# Swapping side chains on a nanobody against a chalcone isomerase domain

The surface covered by this nanobody combined a patch of aromatic and aliphatic side chains, a neighboring loop rich in charges, and a helix lined with acidic and basic residues. It belonged to a chalcone isomerase domain-containing protein from Alteromonadaceae.

Target sequence: MLNFLSFNAGAQVSPVALQAHFDAPALVGKARLKVIFWDIYDASLIAPQGTFEENKPFALELKYLRDFKGKEIASRSVDEMRDLGMNDEVKLAKWYQEMQDIFPNVKEGEMITGVVDAENVSHFYLNETPLGKVHDKEFSIWFFDIWLSEETSEPEMRRQLLGLVK

Starting nanobody: QLQLVETGGGLVKPGGSLRLSCVVSGFTLSDYYMAWVRQAPGKELEWVSDISGAGGKKYYADSVKGRFTISTDNAKNTLYLQMSSLKPEDTAVYYCARFNVIASSSRHYWGQGTQVTVSS

Predicted starting complex, target first:
Amino acid sequence: MLNFLSFNAGAQVSPVALQAHFDAPALVGKARLKVIFWDIYDASLIAPQGTFEENKPFALELKYLRDFKGKEIASRSVDEMRDLGMNDEVKLAKWYQEMQDIFPNVKEGEMITGVVDAENVSHFYLNETPLGKVHDKEFSIWFFDIWLSEETSEPEMRRQLLGLVK
Amino acid sequence: QLQLVETGGGLVKPGGSLRLSCVVSGFTLSDYYMAWVRQAPGKELEWVSDISGAGGKKYYADSVKGRFTISTDNAKNTLYLQMSSLKPEDTAVYYCARFNVIASSSRHYWGQGTQVTVSS
């Protein structure tokens, strides 16, 4: 008989899965994406010892508060990279296809986790289940810059994720 | 060309019913999150209801729950709002909207609106 404490309902990557990618995963910061009337997802940035550094691994967990198609997530991610200044449409088309192959439809309460490892490979999970990888350092930079760049379209969310607010 | 056209508004007595329609063109309705929002004279926009493109899950503001029903007919690319037990406070211009709600920046598309007036 298992006496494990159950995690909260909802789709979390287990601490063991994160430790496969980097040591001592701990929360850096949290934020909620709210657009007009809607709460879209809760985001958590996780990094070794809770300290984010650009040259170290990290994870971004997005717990969705609404249902979305994977196709829409992929399409909008390309739009956000383009808005940040990514201008190589051949690479964007390749990355769109890779994201379409990886991102499932998500339902309210489900979590997509993206992990950037020490080799700058992006690993994606739905809840605790691996979805796939993108072996492209440039993708890992541009994709996670959607949330983490100083040029992000949501600067308050960035500050919250990086732990730069009270 | 992306287009959303609302119809079905009108004058109705308290307790009455109306069905609003929103015909969309230029995109596939079921690929997107669709919503009804309303604006009473001199008031801010108020969310009424929305429906997910993935799985068709429906959400309602507390003020309309149990009285309004959102639905789609994907073959006709049409979003509906069935309104019943209408009250004077439901008087507003009703807009059909498509929202892109993924990352931090979004573009939203709105129709021209249809007037609903609930009065004796």

All structures and binding changes here were computed, and none was checked by experiment. Each design was compared with the baseline, meaning the best design up to that point. Residues are numbered sequentially along each chain, without an antibody numbering scheme.

## Y33Q

Carrying Y33Q, the binder was predicted to bind about as well as the baseline. In CDR1, Y33 had hydrogen-bonded to target R66 and rested against R66 and F68. Glutamine kept only the F68 contact, suggesting that the hydrogen bond was worth little. The swap was not kept.

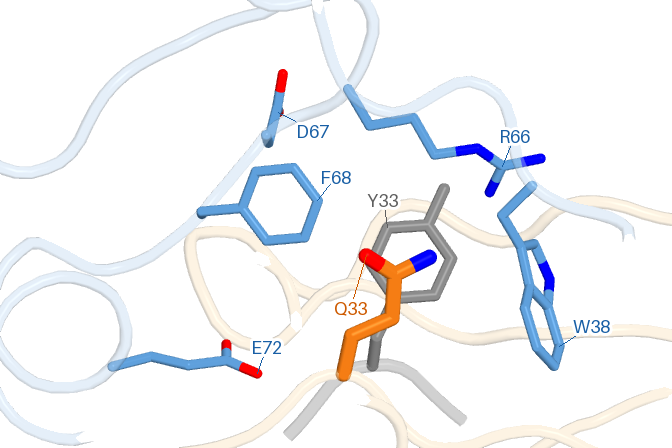
Y33Q near target W38, R66 and F68, with the old side chain gray, the new one orange and target residues blue. In every panel, a dashed line is a polar contact in that particular model; the text goes by what most predictions agree on, which may be fewer bonds.

## S106G

For S106G, predicted binding moved in neither direction, and the baseline stood. Neither serine nor glycine at this CDR3 position held a lasting contact with the target. New contacts elsewhere, including binder R107 with target D83, brought no evident benefit.

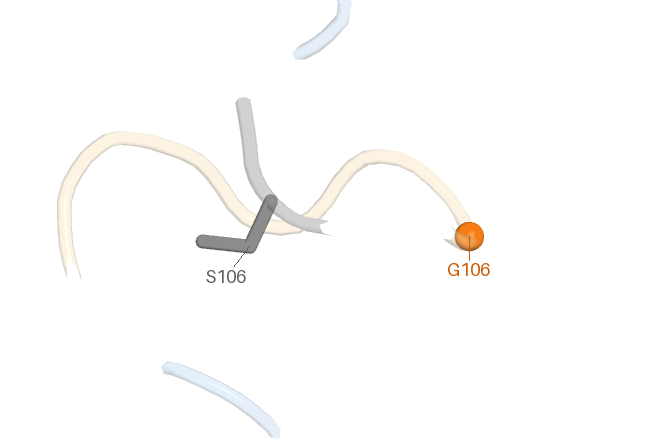
S106G, with the old binder overlaid on the new pose and no target residue near enough to draw.

## S104T/S106N

No effect on affinity was expected from S104T/S106N, which was set aside. In CDR3, S104 had lain against target S153 and E154. Threonine hydrogen-bonded to E154 and the backbone of S153, while binder N106 found no regular partner. The new bonds may only have replaced bonds to water.

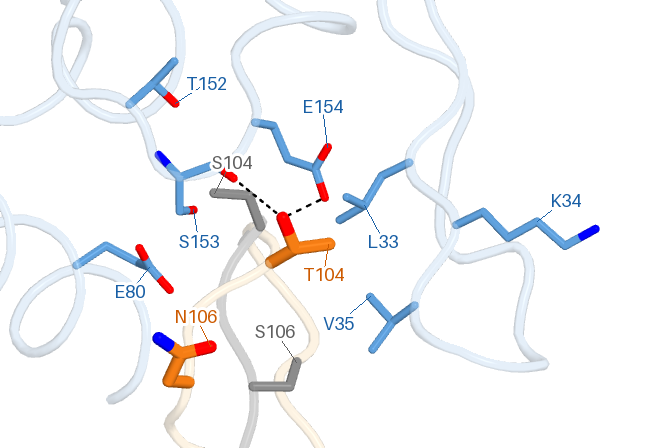
S104T/S106N with nearby target residues, including E80, S153 and E154.

## F99K

Taken on its own, F99K appeared to disfavor binding in the predictions and was dropped. The CDR3 phenylalanine had leaned on target W38, whereas the lysine variant could not be placed reliably. A likely cost was trading a nonpolar ring for a charge beside that tryptophan.

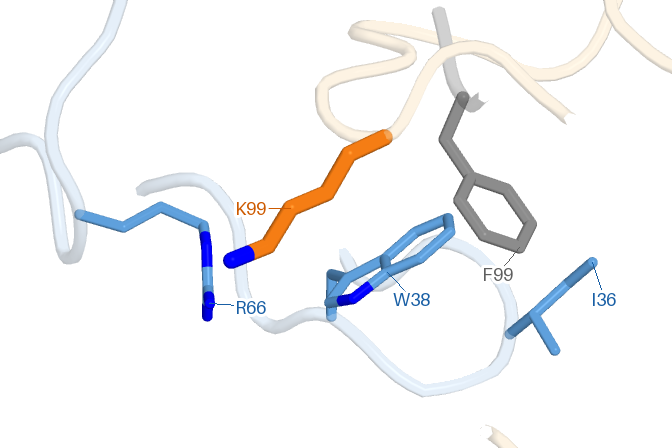
F99K with target I36, W38 and R66.

## Y32F/A103N

Y32F/A103N left modelled binding essentially unchanged and was not adopted. In CDR1, Y32 had only grazed target E72 and R76, and phenylalanine settled against E72. CDR3 position 103 met target E80 as either alanine or asparagine, while binder S104 lost touch with target E154.

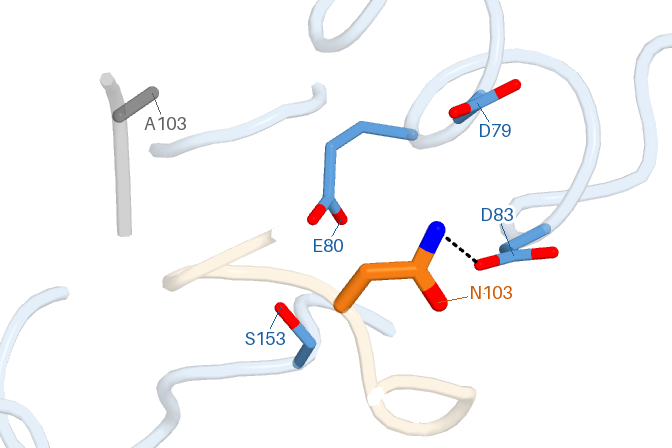
A103N near target D79, E80 and D83, with the old binder overlaid on the new pose.

## D50R

With D50R, the binder was severely impaired in predicted binding, and the swap was discarded. In CDR2, D50 had formed a salt bridge with target R66 and both touched and hydrogen-bonded to W38. No trustworthy arrangement emerged for the variant. Arginine presumably broke those interactions and brought a bulky positive side chain up against another.

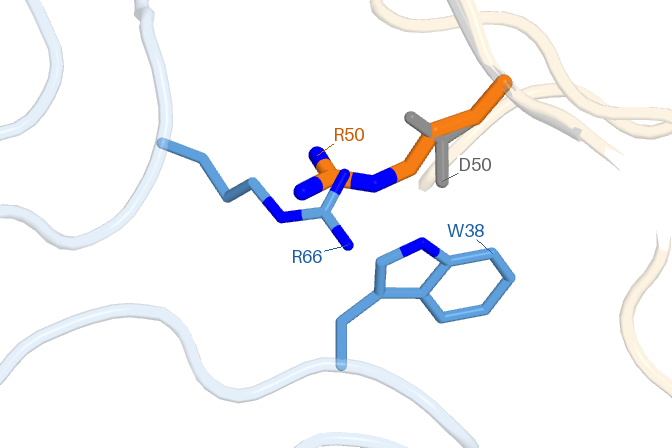
D50R beside target W38 and R66, with the variant overlaid on the earlier design's pose.

## S104N

Computed binding stayed level with S104N, so serine remained. Where binder S104 had touched target S153 and E154, asparagine hydrogen-bonded to E154 through its backbone. Binder Y33 also exchanged its bond to target R66 for one to the backbone of D67, apparently an even trade overall.

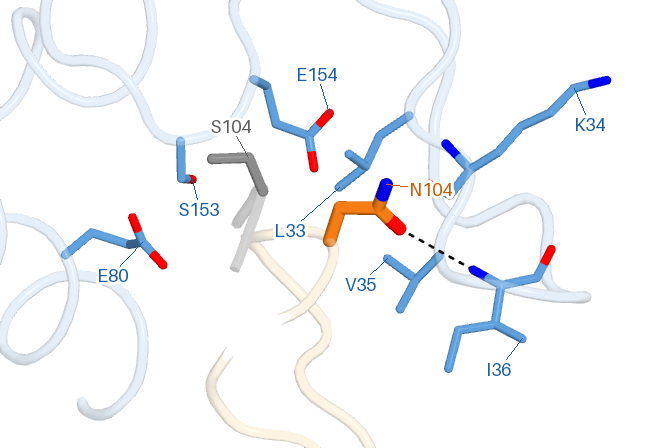
S104N among target residues including V35, E80, S153 and E154.

## S104K

The expected effect of S104K on affinity was negligible, and the baseline held. The binder's lysine kept serine's contact with target E154 but lost S153. Although lysine and glutamate carry opposite charges, no salt bridge appeared between them.

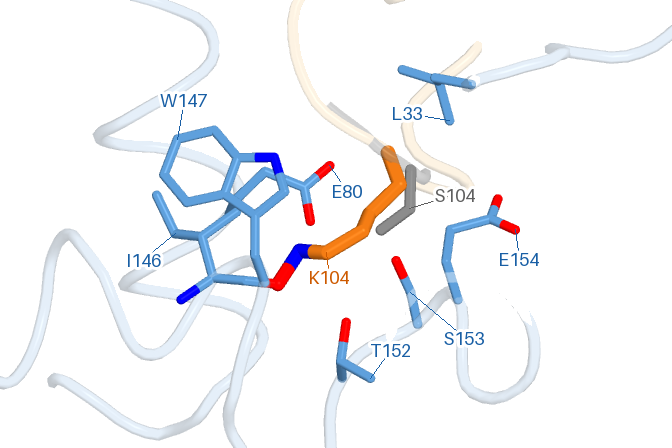
S104K with target residues including E80, W147, S153 and E154.

## Y32D/F99E

Taken as a pair, Y32D/F99E was predicted to disfavor binding and was rejected. Binder Y32 had only brushed the target helix, while F99 had sat against target W38. The variant's placement was too uncertain to read contacts from. As with F99K, a charge at position 99 was a plausible cause, though Y32D may have contributed.

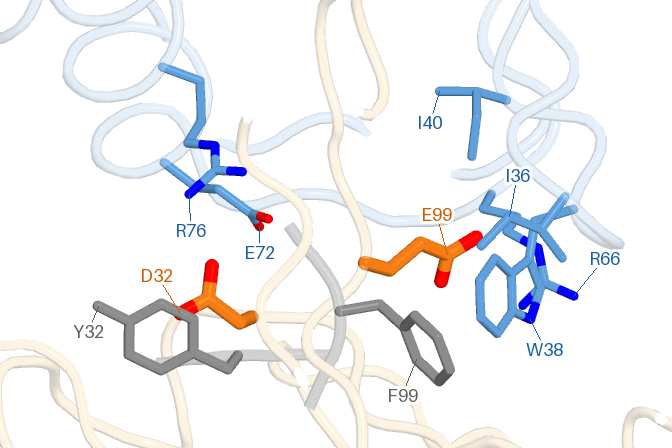
Y32D/F99E with target residues including W38, R66, E72 and R76.

## G56A

G56A left predicted binding where it was and went no further. Neither residue at this CDR2 position engaged the target consistently. Next door, binder K57 gained a salt bridge to target D67, while binder Y33 lost its hydrogen bond to target R66.

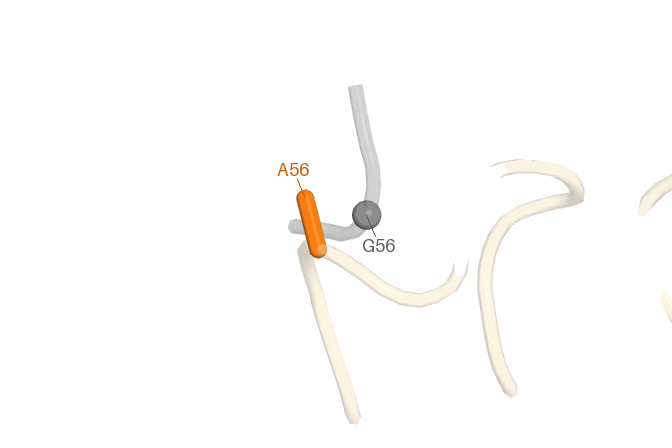
G56A, with no target residue close enough to show.

## I102T/S104D

Carrying I102T/S104D, the binder roughly matched the baseline in computed binding, and neither swap was kept. In CDR3, I102 had nestled among target F68, E72, I73 and R76. Threonine retained R76 and hydrogen-bonded to E80, while binder D104 lost serine's contacts with target S153 and E154.

Binder R98 also no longer sat near the like-charged target R76. That relief and the new polar contacts may have offset the lost packing.

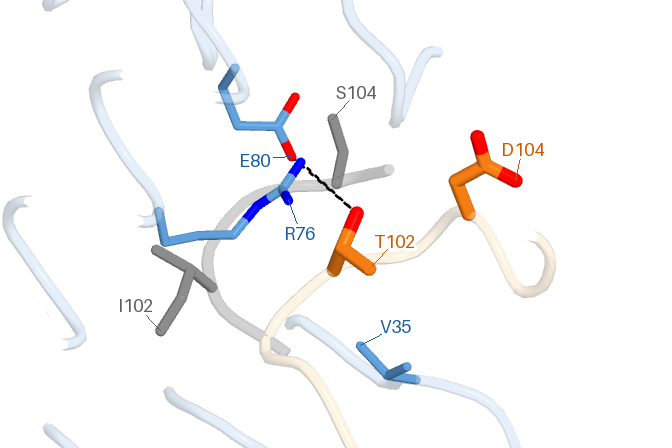
I102T/S104D near target V35, R76 and E80, with the old binder overlaid on the new pose.

## Y33F

With Y33F, predicted binding moved sharply upward, and this design became the baseline. Removing the hydroxyl ended this CDR1 residue's contacts with target R66. The ring now lay against both W38 and F68, and its backbone hydrogen-bonded to target E72. In CDR2, binder S52 gained a hydrogen bond to the backbone of target D67, and binder A54 reached target N105.

Glutamine had also given up the R66 bond, without benefit, so that loss alone could not explain the gain. More likely, this spot suited an aromatic ring with no polar tip to accommodate.

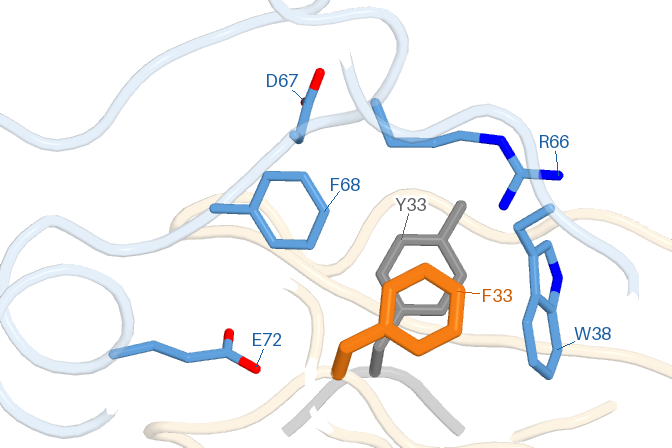
Y33F with target W38, R66, D67, F68 and E72.

## A54F/S106H

The expected effect of A54F/S106H on affinity was detrimental, so the Y33F baseline stayed. Binder A54 had touched target N105, and phenylalanine spread across F68, K69, N105, V106 and K107. Binder S106 had skimmed target E80 and D83, whereas histidine made no lasting contact.

Hydrogen bonds from binder Y32 to target S75 and from binder S52 to the target D67 backbone disappeared. The large ring may have nudged the loops out of position, although the two swaps were not separated.

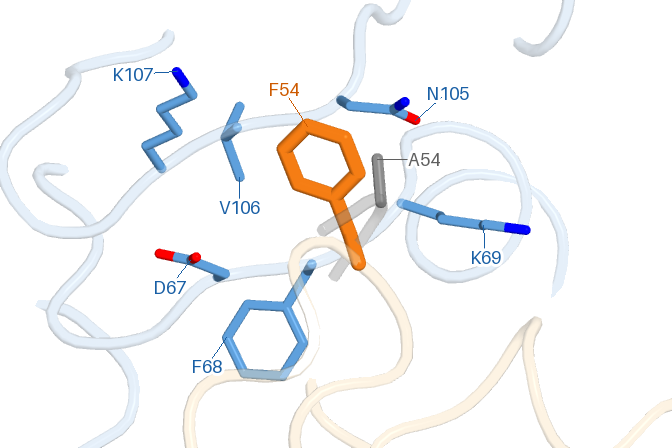
A54F with target residues including F68, K69, N105 and K107.

## D31W/D50F

Together, D31W/D50F appeared to disfavor binding strongly in the predictions, and both were dropped. In CDR1, D31 had formed salt bridges with target K69 and K71, while binder D50 had held target R66 and W38. The variant had no dependable modelled position. Losing both acidic partners for the target's positive charges was the probable cause, with each swap's share unknown.

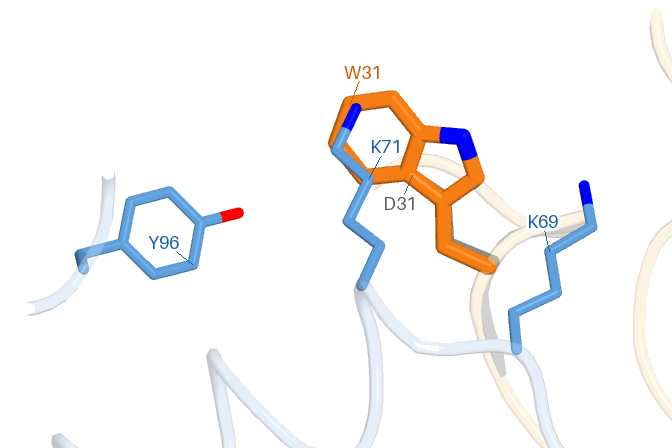
D31W near target K69, K71 and Y96, with the variant overlaid on the earlier design's pose.

## A54P

A54P weakened predicted binding and was not retained. Proline kept alanine's contact with target N105 and added K69, but binder K57 came away from target D67. Proline restricts the backbone and lacks an amide hydrogen, so it may have disturbed the shape of CDR2, as phenylalanine's bulk might have done.

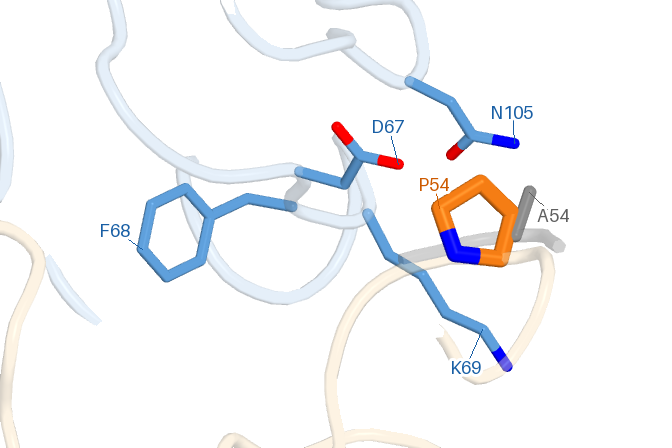
A54P with target D67, F68, K69 and N105.

## F99I/V101I

Carrying F99I/V101I, the binder improved on the baseline in predicted binding, and both CDR3 swaps were kept. Position 99 stayed against target W38 and exchanged I36 for V35. At position 101, isoleucine preserved valine's contacts with target I40 and F68 and extended to E72 and I73. Binder I102 gained contact with target E80, while binder N100 stopped resting on target R76.

The two branched, nonpolar side chains probably fitted the hydrophobic surface more closely, but neither could be credited alone.

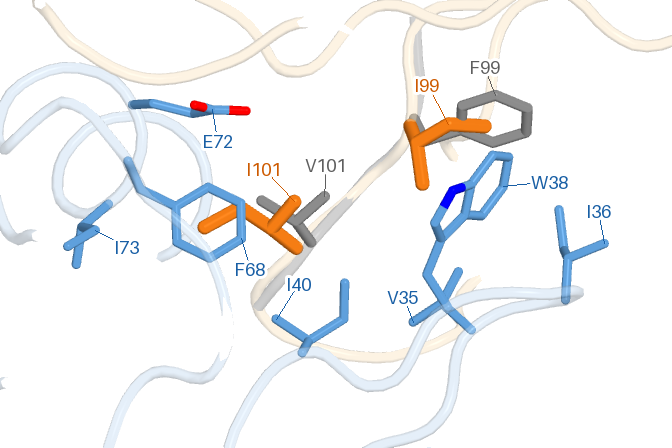
F99I/V101I with target residues including V35, W38, I40, F68 and I73.

## The resulting nanobody

The best design overall was Y33F/F99I/V101I, predicted to bind far better than the starting nanobody, with a confidently modelled interface.

Final sequence: QLQLVETGGGLVKPGGSLRLSCVVSGFTLSDYFMAWVRQAPGKELEWVSDISGAGGKKYYADSVKGRFTISTDNAKNTLYLQMSSLKPEDTAVYYCARINIIASSSRHYWGQGTQVTVSS

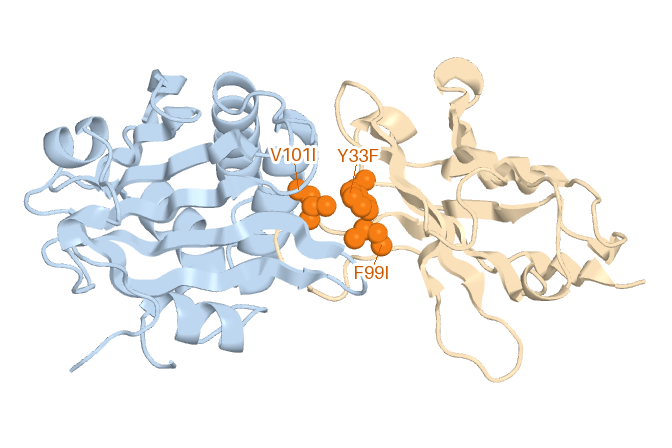
The whole final complex, with the target pale blue, the binder pale orange and the side chains changed from the start as orange spheres.

## What this target wants from a binder

The predictions favored a nonpolar center. Binder F33 met target W38 and F68, while isoleucines at 99 and 101 covered target V35, W38, I40, F68 and I73. Framework residues V37, L45 and W47 surrounded target F37, though they were never varied.

Around that center, the predictions favored keeping acidic side chains: binder D50 facing target R66 and W38 and, less certainly, binder D31 facing target K69 and K71. They also favored a small alanine at binder position 54. Positions 56, 104 and 106 tolerated single swaps without gain.

The changes to avoid, by these predictions, were a charge at binder position 99, replacement of D50, and proline or possibly a bulky ring at 54. Extra contacts at the edge did not by themselves improve predicted binding, and the gains came from refining the nonpolar fit around target W38 and F68.